Client: The target is an SRPBCC family protein from a Chloroflexota bacterium: MIAGTGSRFQGRDDIVVHAPARILWQLISDSYELPSWGPPVKSVEVMTTADDAEKLGTARRVHAEFGGKSGYFLEHRVEHVDGRKIGYLIDEESFGLAGLVLRPGFSLELEPKGDQTTRVIFSFFHDPRGFKGRIMNPLIKRQQRRNRLAALASLKRRAEDMVGLQSPDDPPWHKAPSSLA
The starting minibinder is: MTREELEEAYLFLLSALKLYHEEVKEDGDPEVFREFVEALEEFVEELAAESDNPDARKLAEKLREFVQEFEEE

Predicted complex (target, then binder):
């Protein structure tokens, strides 16, 4: 299975989130939301004008910290299905991944399971670089899975917190009287 | 592969073997270890296919010994 990155599938994980797909789409598709749910991410710079929507081809610089070491990923959107899926190819990074992998990338996909329930699917892709990459790939995949699971859990917490805060759209007769606080 | 490249590969593989032994054995993750052994076997086959390279053949033979030790648990 090959995503818009053009590289080999390395693994995926999913999680069921008790939030509408619209909320999850806001969180995954707006790059400036990344620090709110992607704990290693400290900040993001989107490489476009401020009034341009992020779309296929939009690049971003993601600043992250792993184990106390600061670094970055420069990546661009290679897959975009509005309301459903995004994918990124990592063009450059400062963590040394390029010594072991080629064309690393990932995708996030939303599968609505009901009005208030969404399955989020997180997939990673790369080709191992040379024999060293092939030898190390099992450990790389293990760490990738840990990273995917942590990110999915954080996304779930963030999305479900947003649903709890955004209940003002409920009709008044669905809520208890003003002791609702 | 040149002799220098083969020597670097050997040193890398010794470090990888130590890492896999320490990291994977304690976690009890047999799939990760099995994949490592498979990758090592593929590399051995590539070295053995380099006709007319005695250094590559020697490394392939040495690595086969390591693979056999892993499989004899």
């Amino acid at each position: 299975m090959i995503a818009g990155t053009g590289s080999r599938f390395q693994g995926r994980d999913d999680i069921v989130v008790h939030a509408p797909a619209r909320i999850l789409w806001q969180l995954i598709s707006d790059s400036y939301e990344l620090p709110s749910w992607g704990p290693p991410v400290k900040s993001v710079e989107v490489m476009t004008t401020a009034d341009d929507a992020e779309k296929l081809g939009t690049a971003r610089r993601v600043h992250a910290e792993f184990g106390g070491k600061s670094g970055y990923f420069l990546e661009h959107r290679v897959e975009h299905v509005d309301g459903r899926k995004i994918g990124y190819l990592i063009d450059e990074e400062s963590f040394g991944l390029a010594g072991l992998v080629l064309r690393p990338g990932f995708s996030l996909e939303l599968e609505p399971k009901g009005d208030q329930t969404t399955r989020v699917i997180f997939s990673f892709f790369h080709d191992p670089r040379g024999f060293k990459g092939r030898i190390m790939n099992p450990l790389i995949k293990r760490q990738q899975r840990r990273n995917r699971l942590a990110a999915l859990a954080s996304l779930k917490r963030r999305a479900e917190d947003m649903v709890g805060l955004q209940s003002p759209d409920d009709p008044p007769w669905h809520k208890a009287p003003s002791s609702l606080a | 592969m040149t002799r220098e490249e083969l020597e670097e590969a050997y040193l890398f593989l010794l470090s990888a073997l130590k890492l896999y032994h320490e990291e994977v054995k304690e976690d009890g993750d047999p799939e990760v270890f099995r994949e490592f052994v498979e990758a090592l076997e593929e590399f051995v086959e590539e070295l053995a296919a380099e006709s007319d390279n005695p250094d590559a053949r020697k490394l392939a033979e040495k690595l086969r010994e390591f693979v056999q030790e892993f499989e004899e648990e």

What does the site look like?

Consultant: It is a helical stretch where hydrophobic F131, I135, M136, P138 and L139 lie among positive K132, R134, K141, R142 and R146. The binder's first two helices meet it with nonpolar and acidic side chains. The binder has 73 residues, so every higher number belongs to the target. All structures and effects on binding here are computed predictions, not measurements.

Client: What do L19->R and H21->I in helix 1 do, with V37->I and E42->S in helix 2?

Consultant: Together they are predicted to boost binding, and this design becomes the incumbent, the base for further changes. Position 19 shifts from L139 to M136, while the other three make no steady contact. Salt bridges form from E23 to R146 and D29 to R142, though E35 loses K141. No single change can take the credit.

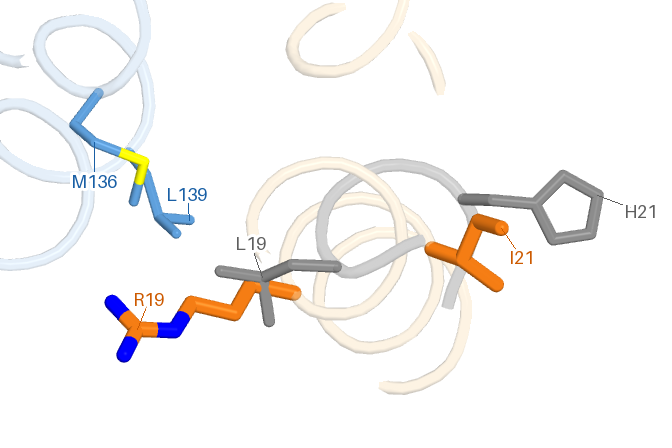
L19->R and H21->I with M136 and L139, showing old side chains gray, new ones orange and target residues blue. Each close-up shows one of several predicted models, with close polar atoms joined by dashes; a bond that most other predictions lack is treated as absent in the text.

Client: And V32->A, in helix 2?

Consultant: It is expected to hurt. Valine rests against P138 and R142, which alanine only grazes, so the extra bulk probably matters.

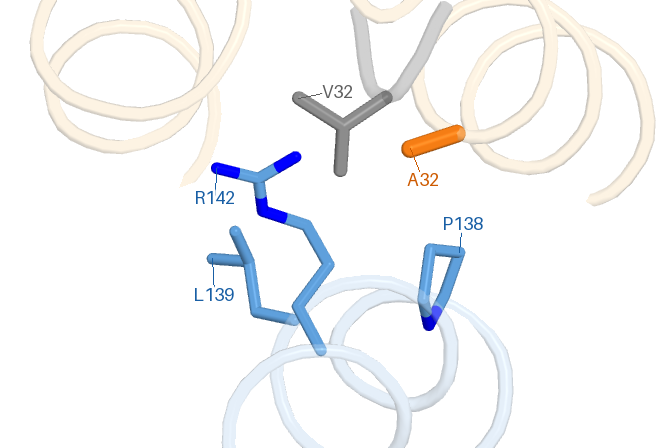
V32->A with target P138, L139 and R142.

Client: What about E23->Y, D27->E, F36->Y and L40->P?

Consultant: The set is computed to be strongly unfavorable. In the incumbent, E23 and D27 pair with R146 and R142, and F36 covers I135. No reliable bound arrangement emerges afterward. Proline may disrupt helix 2, but its effect is not isolated.

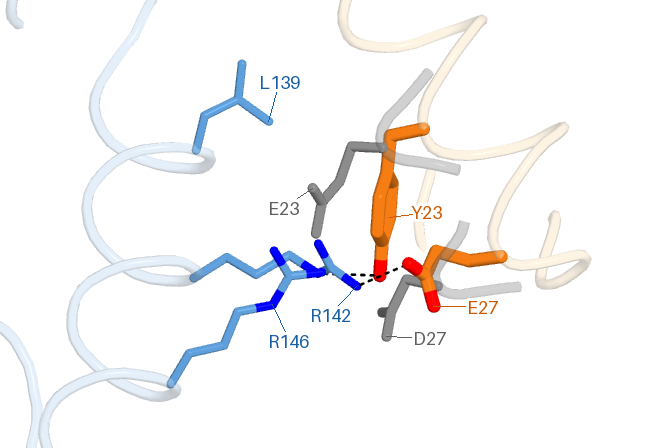
E23->Y and D27->E with target L139, R142 and R146.

Client: How does Y20->F fare, in helix 1?

Consultant: It is predicted to diminish binding sharply. The ring still lies against P138 and L139, but without the hydroxyl it cannot hydrogen-bond to the I135 backbone. That polar anchor appears to supply something packing alone cannot.

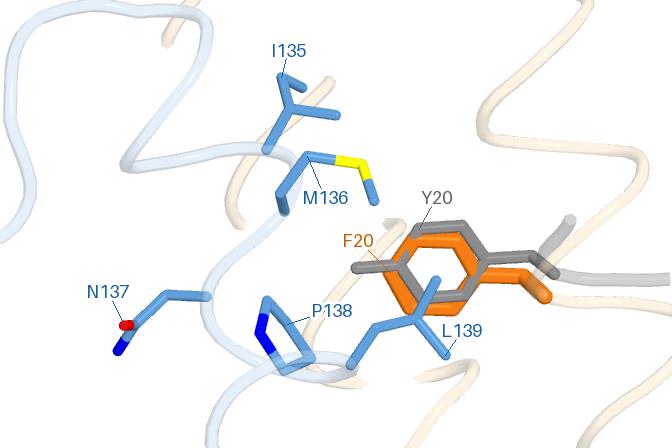
Y20->F with target I135, P138 and L139.

Client: What of L13->I, A39->D, F43->Y and E46->Y?

Consultant: They are expected to hurt badly. L13 and A39 originally touch I135, F43 meets F131, and E46 pairs with R134. This design cannot be placed with confidence. A charge beside hydrophobic I135 and the loss of an acid at R134 are both plausible causes.

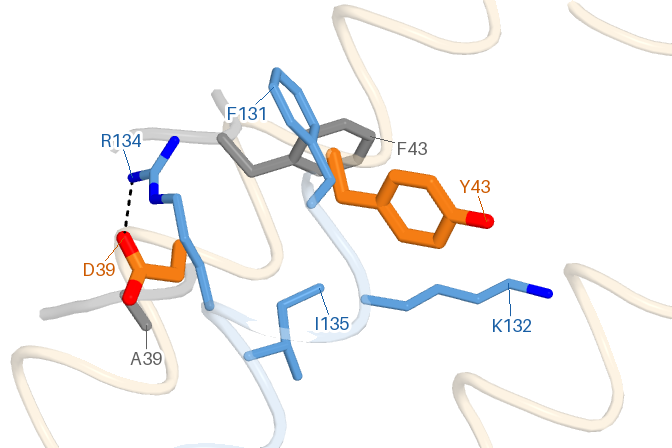
F43->Y and A39->D with target F131, R134 and I135.

Client: Suppose we combine E8->T, Y20->E, E23->K and E35->S.

Consultant: That is computed to be highly unfavorable. It removes the tyrosine anchor, the acids facing K132 and R146, and the glutamate resting on P138. The new contacts are uncertain, though lysine seems ill suited to a neighborhood of arginines.

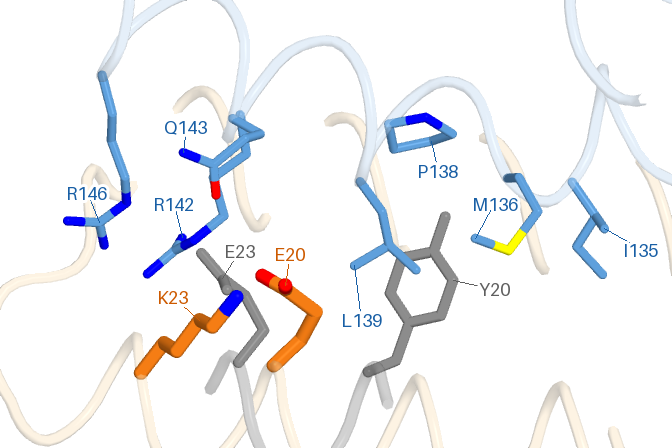
Y20->E and E23->K with target I135, L139 and R146.

Client: And E46->K alone, in helix 2?

Consultant: It is predicted to diminish binding greatly. The salt bridge to R134 gives way to two positive charges side by side, and Y20 loses its hold on I135 and P138. Repulsion here may unsettle the wider interface.

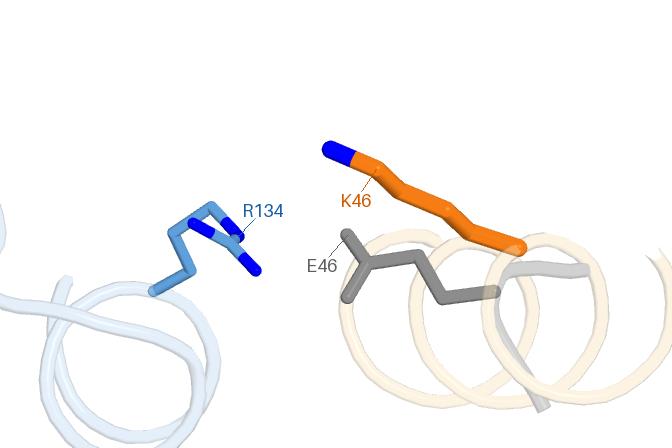
E46->K with target R134.

Client: What does F12->W do, in helix 1?

Consultant: It is computed to be unfavorable. Both rings contact F131, K132, I135 and M136, but the salt bridges from E8 to K132 and E23 to R146 disappear. The larger ring perhaps shifts how the helix sits.

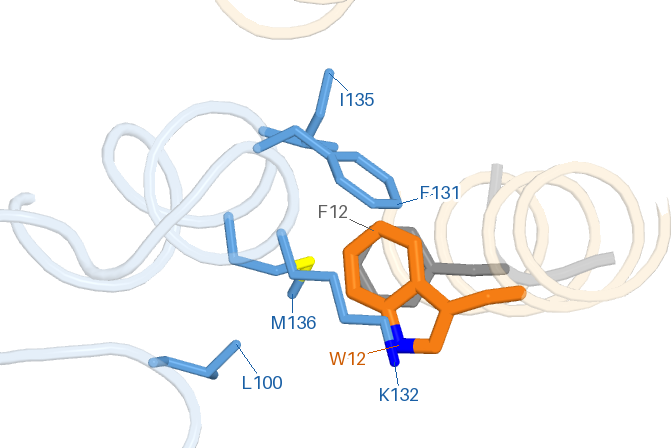
F12->W with target F131, K132, I135 and M136.

Client: And E8->D, a turn earlier?

Consultant: It is expected to be about neutral, so the incumbent keeps E8. The shorter acid still pairs with K132, suggesting that reach is not limiting here.

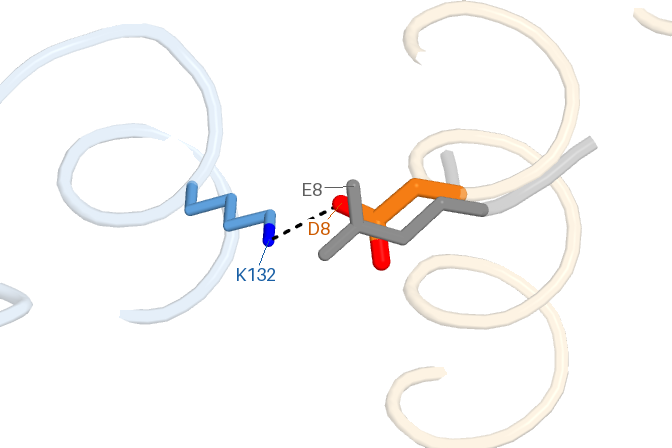
E8->D with target K132.

Client: How about E8->R, F12->Y, Y20->E and E46->D?

Consultant: They are predicted to diminish binding steeply. The original residues pair with K132 and R134 and cover much of the hydrophobic patch, while their replacements have no dependable placement. Arginine may repel K132, and glutamate is a poor substitute for a ring against P138 and L139.

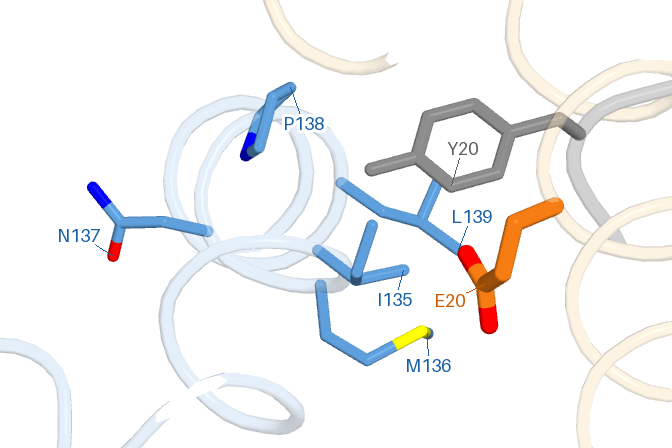
Y20->E laid onto the incumbent's pose, with target I135, P138 and L139.

Client: And Y20->F with E23->D, F36->V and E46->D?

Consultant: This design is expected to hurt severely. It drops the hydroxyl and shortens the side chains meeting R146, I135 and R134, leaving the bound geometry unresolved. Y20->F is costly by itself, so the others cannot be judged separately.

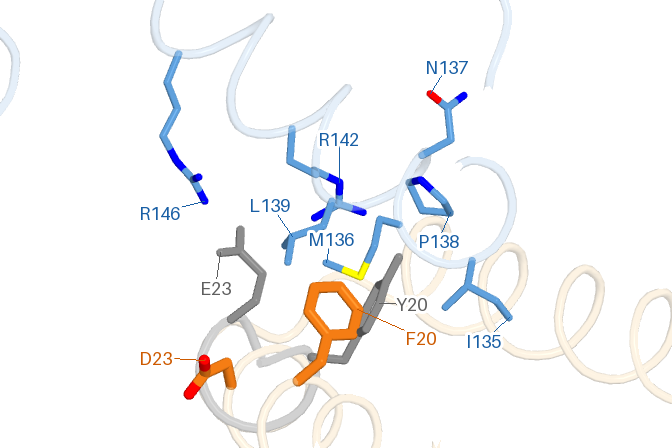
Y20->F and E23->D overlaid on the incumbent's pose, with target I135, L139 and R146.

Client: What happens with P30->A, at the start of helix 2?

Consultant: It is computed to be favorable and is carried into the new incumbent. Neither residue contacts the target steadily, so the effect looks indirect. Y20 gains packing and a backbone hydrogen bond with M136, and E23 trades L139 and R146 for a backbone hydrogen bond with R142. Removing the rigid proline may let the helices settle differently.

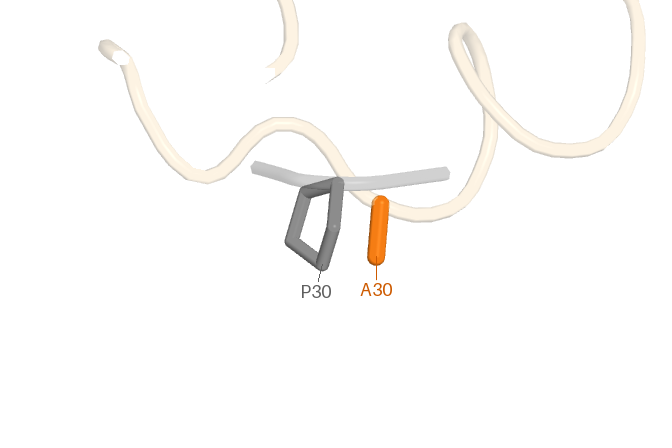
P30->A, with no target residue near enough to draw.

Client: What does Y20->F do in this background?

Consultant: It is expected to hurt greatly. Tyrosine now hydrogen-bonds to the backbone of I135, M136 and L139. Phenylalanine touches all three and P138 but makes none of those bonds, which again points to the hydroxyl.

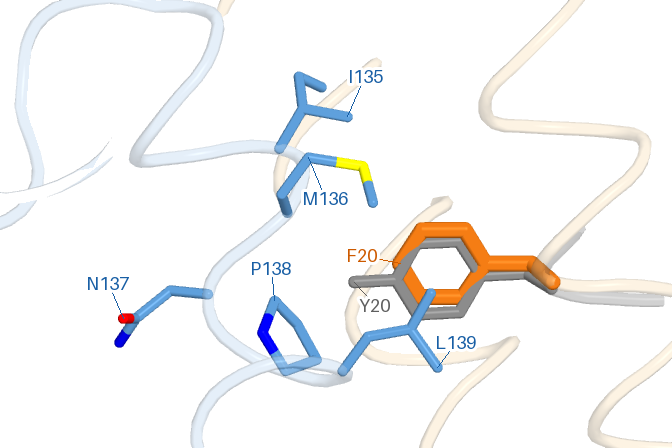
Y20->F with target I135, M136, P138 and L139.

Client: And L13->V, in helix 1?

Consultant: It is predicted to leave binding roughly unchanged, and L13 stays. Valine only brushes I135, where leucine packs, and Y20 loses two backbone bonds while keeping the one to L139. New packing, including F36 against L139 and A39 against P138, may compensate.

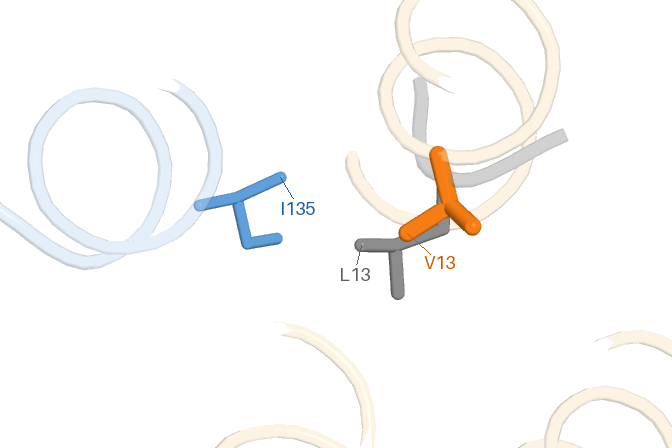
L13->V with target I135.

Client: How does V32->A fare alongside A30?

Consultant: It is computed to be unfavorable. Alanine keeps contact with R142 but loses P138. Both backgrounds suggest that valine's branches fill useful space there.

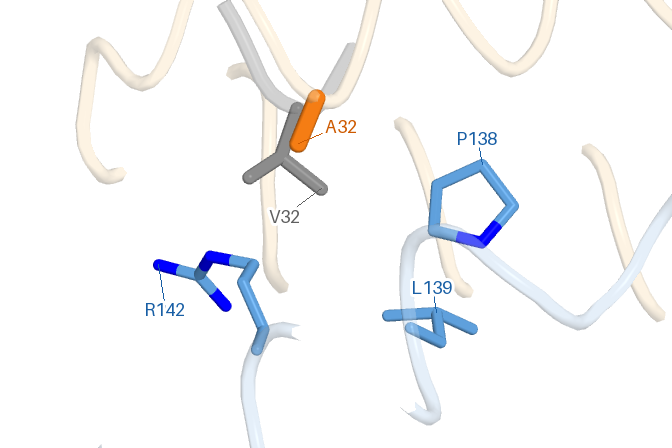
V32->A with target P138, L139 and R142.

Client: What about E35->L, F36->Y, L40->F and E46->Q, all in helix 2?

Consultant: They are predicted to diminish binding drastically. The acids paired with K141 and R134 are gone, and two side chains against I135 grow. Lost attraction or crowding could be responsible, but there is no trustworthy complex to tell them apart.

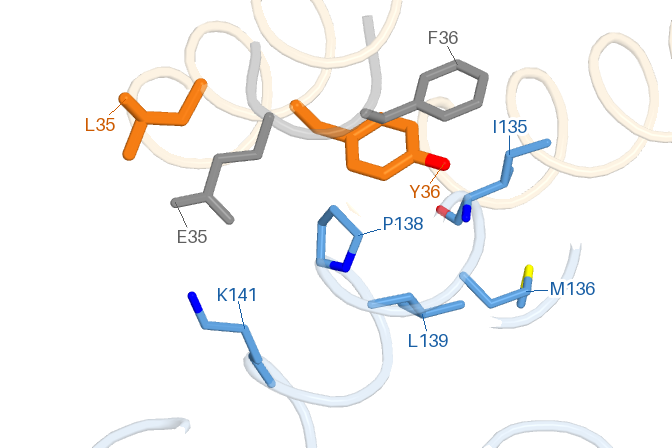
F36->Y and E35->L with target I135, P138 and K141.

Client: And A39->I, on the same helix?

Consultant: It is expected to hurt. Alanine touches only I135, whereas isoleucine also reaches R134 and P138. Yet F12 loses F131 and Y20 loses M136, so the added bulk may displace more useful contacts.

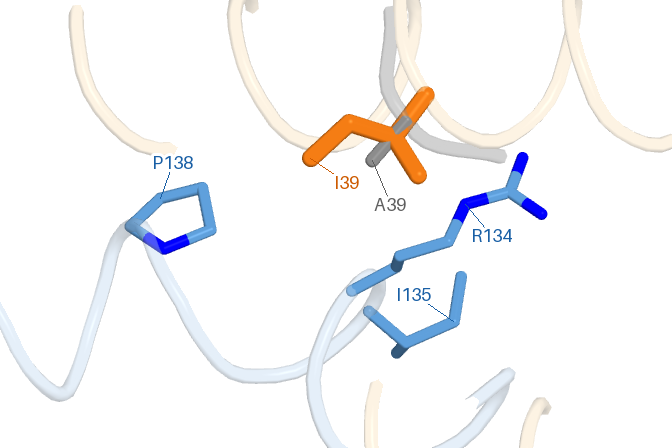
A39->I with target R134, I135 and P138.

Client: What of V24->I, E35->D and E46->Q, with D29->K in the loop?

Consultant: The combination is computed to be very unfavorable. Positions 24 and 29 let go of R142, D35 keeps P138 but misses K141, and Q46 offers R134 a hydrogen bond in place of a salt bridge. Y20 also loses two backbone bonds. New salt bridges from E23 apparently cannot offset all this.

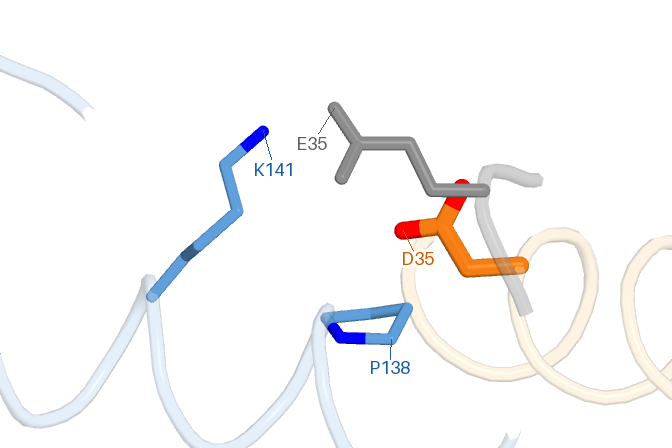
E35->D with target P138 and K141.

Client: Which design comes out best overall?

Consultant: The one carrying L19->R, H21->I, P30->A, V37->I and E42->S, which together are predicted to boost binding greatly over the start: MTREELEEAYLFLLSALKRYIEEVKEDGDAEVFREFIEALESFVEELAAESDNPDARKLAEKLREFVQEFEEE

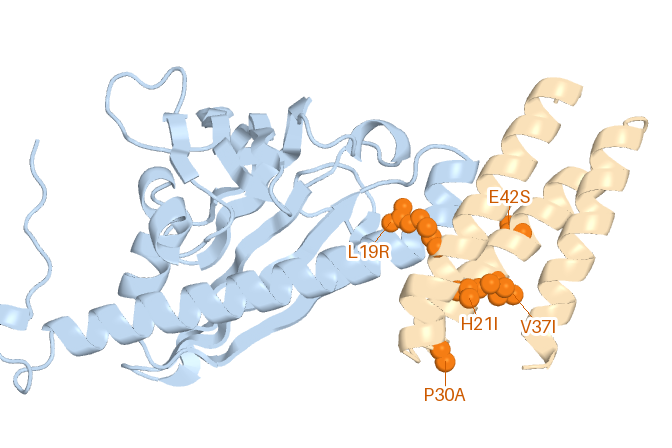
The final complex, with the target pale blue, the binder pale orange and changed side chains as orange spheres.

Client: So what does this target want from a binder?

Consultant: The predictions favor a fitted hydrophobic face edged with acids. The clearest preferences are tyrosine at 20, whose hydroxyl reaches the target backbone, and glutamate over lysine at 46, opposite R134. Phenylalanine at 12, valine at 32 and a small alanine at 39 suit the nonpolar patch, supported by L13, F36, L40 and F43. Acids at 8, 27, 29 and 35 meet K132, R142 and K141, although only position 8 is varied alone, and it accepts either acid. Away from the contacts, alanine is favored over proline at 30.

They argue against removing the Y20 hydroxyl, facing R134 with a positive charge, shrinking 32, or enlarging 12 or 39, even when the larger side chain touches more of the target.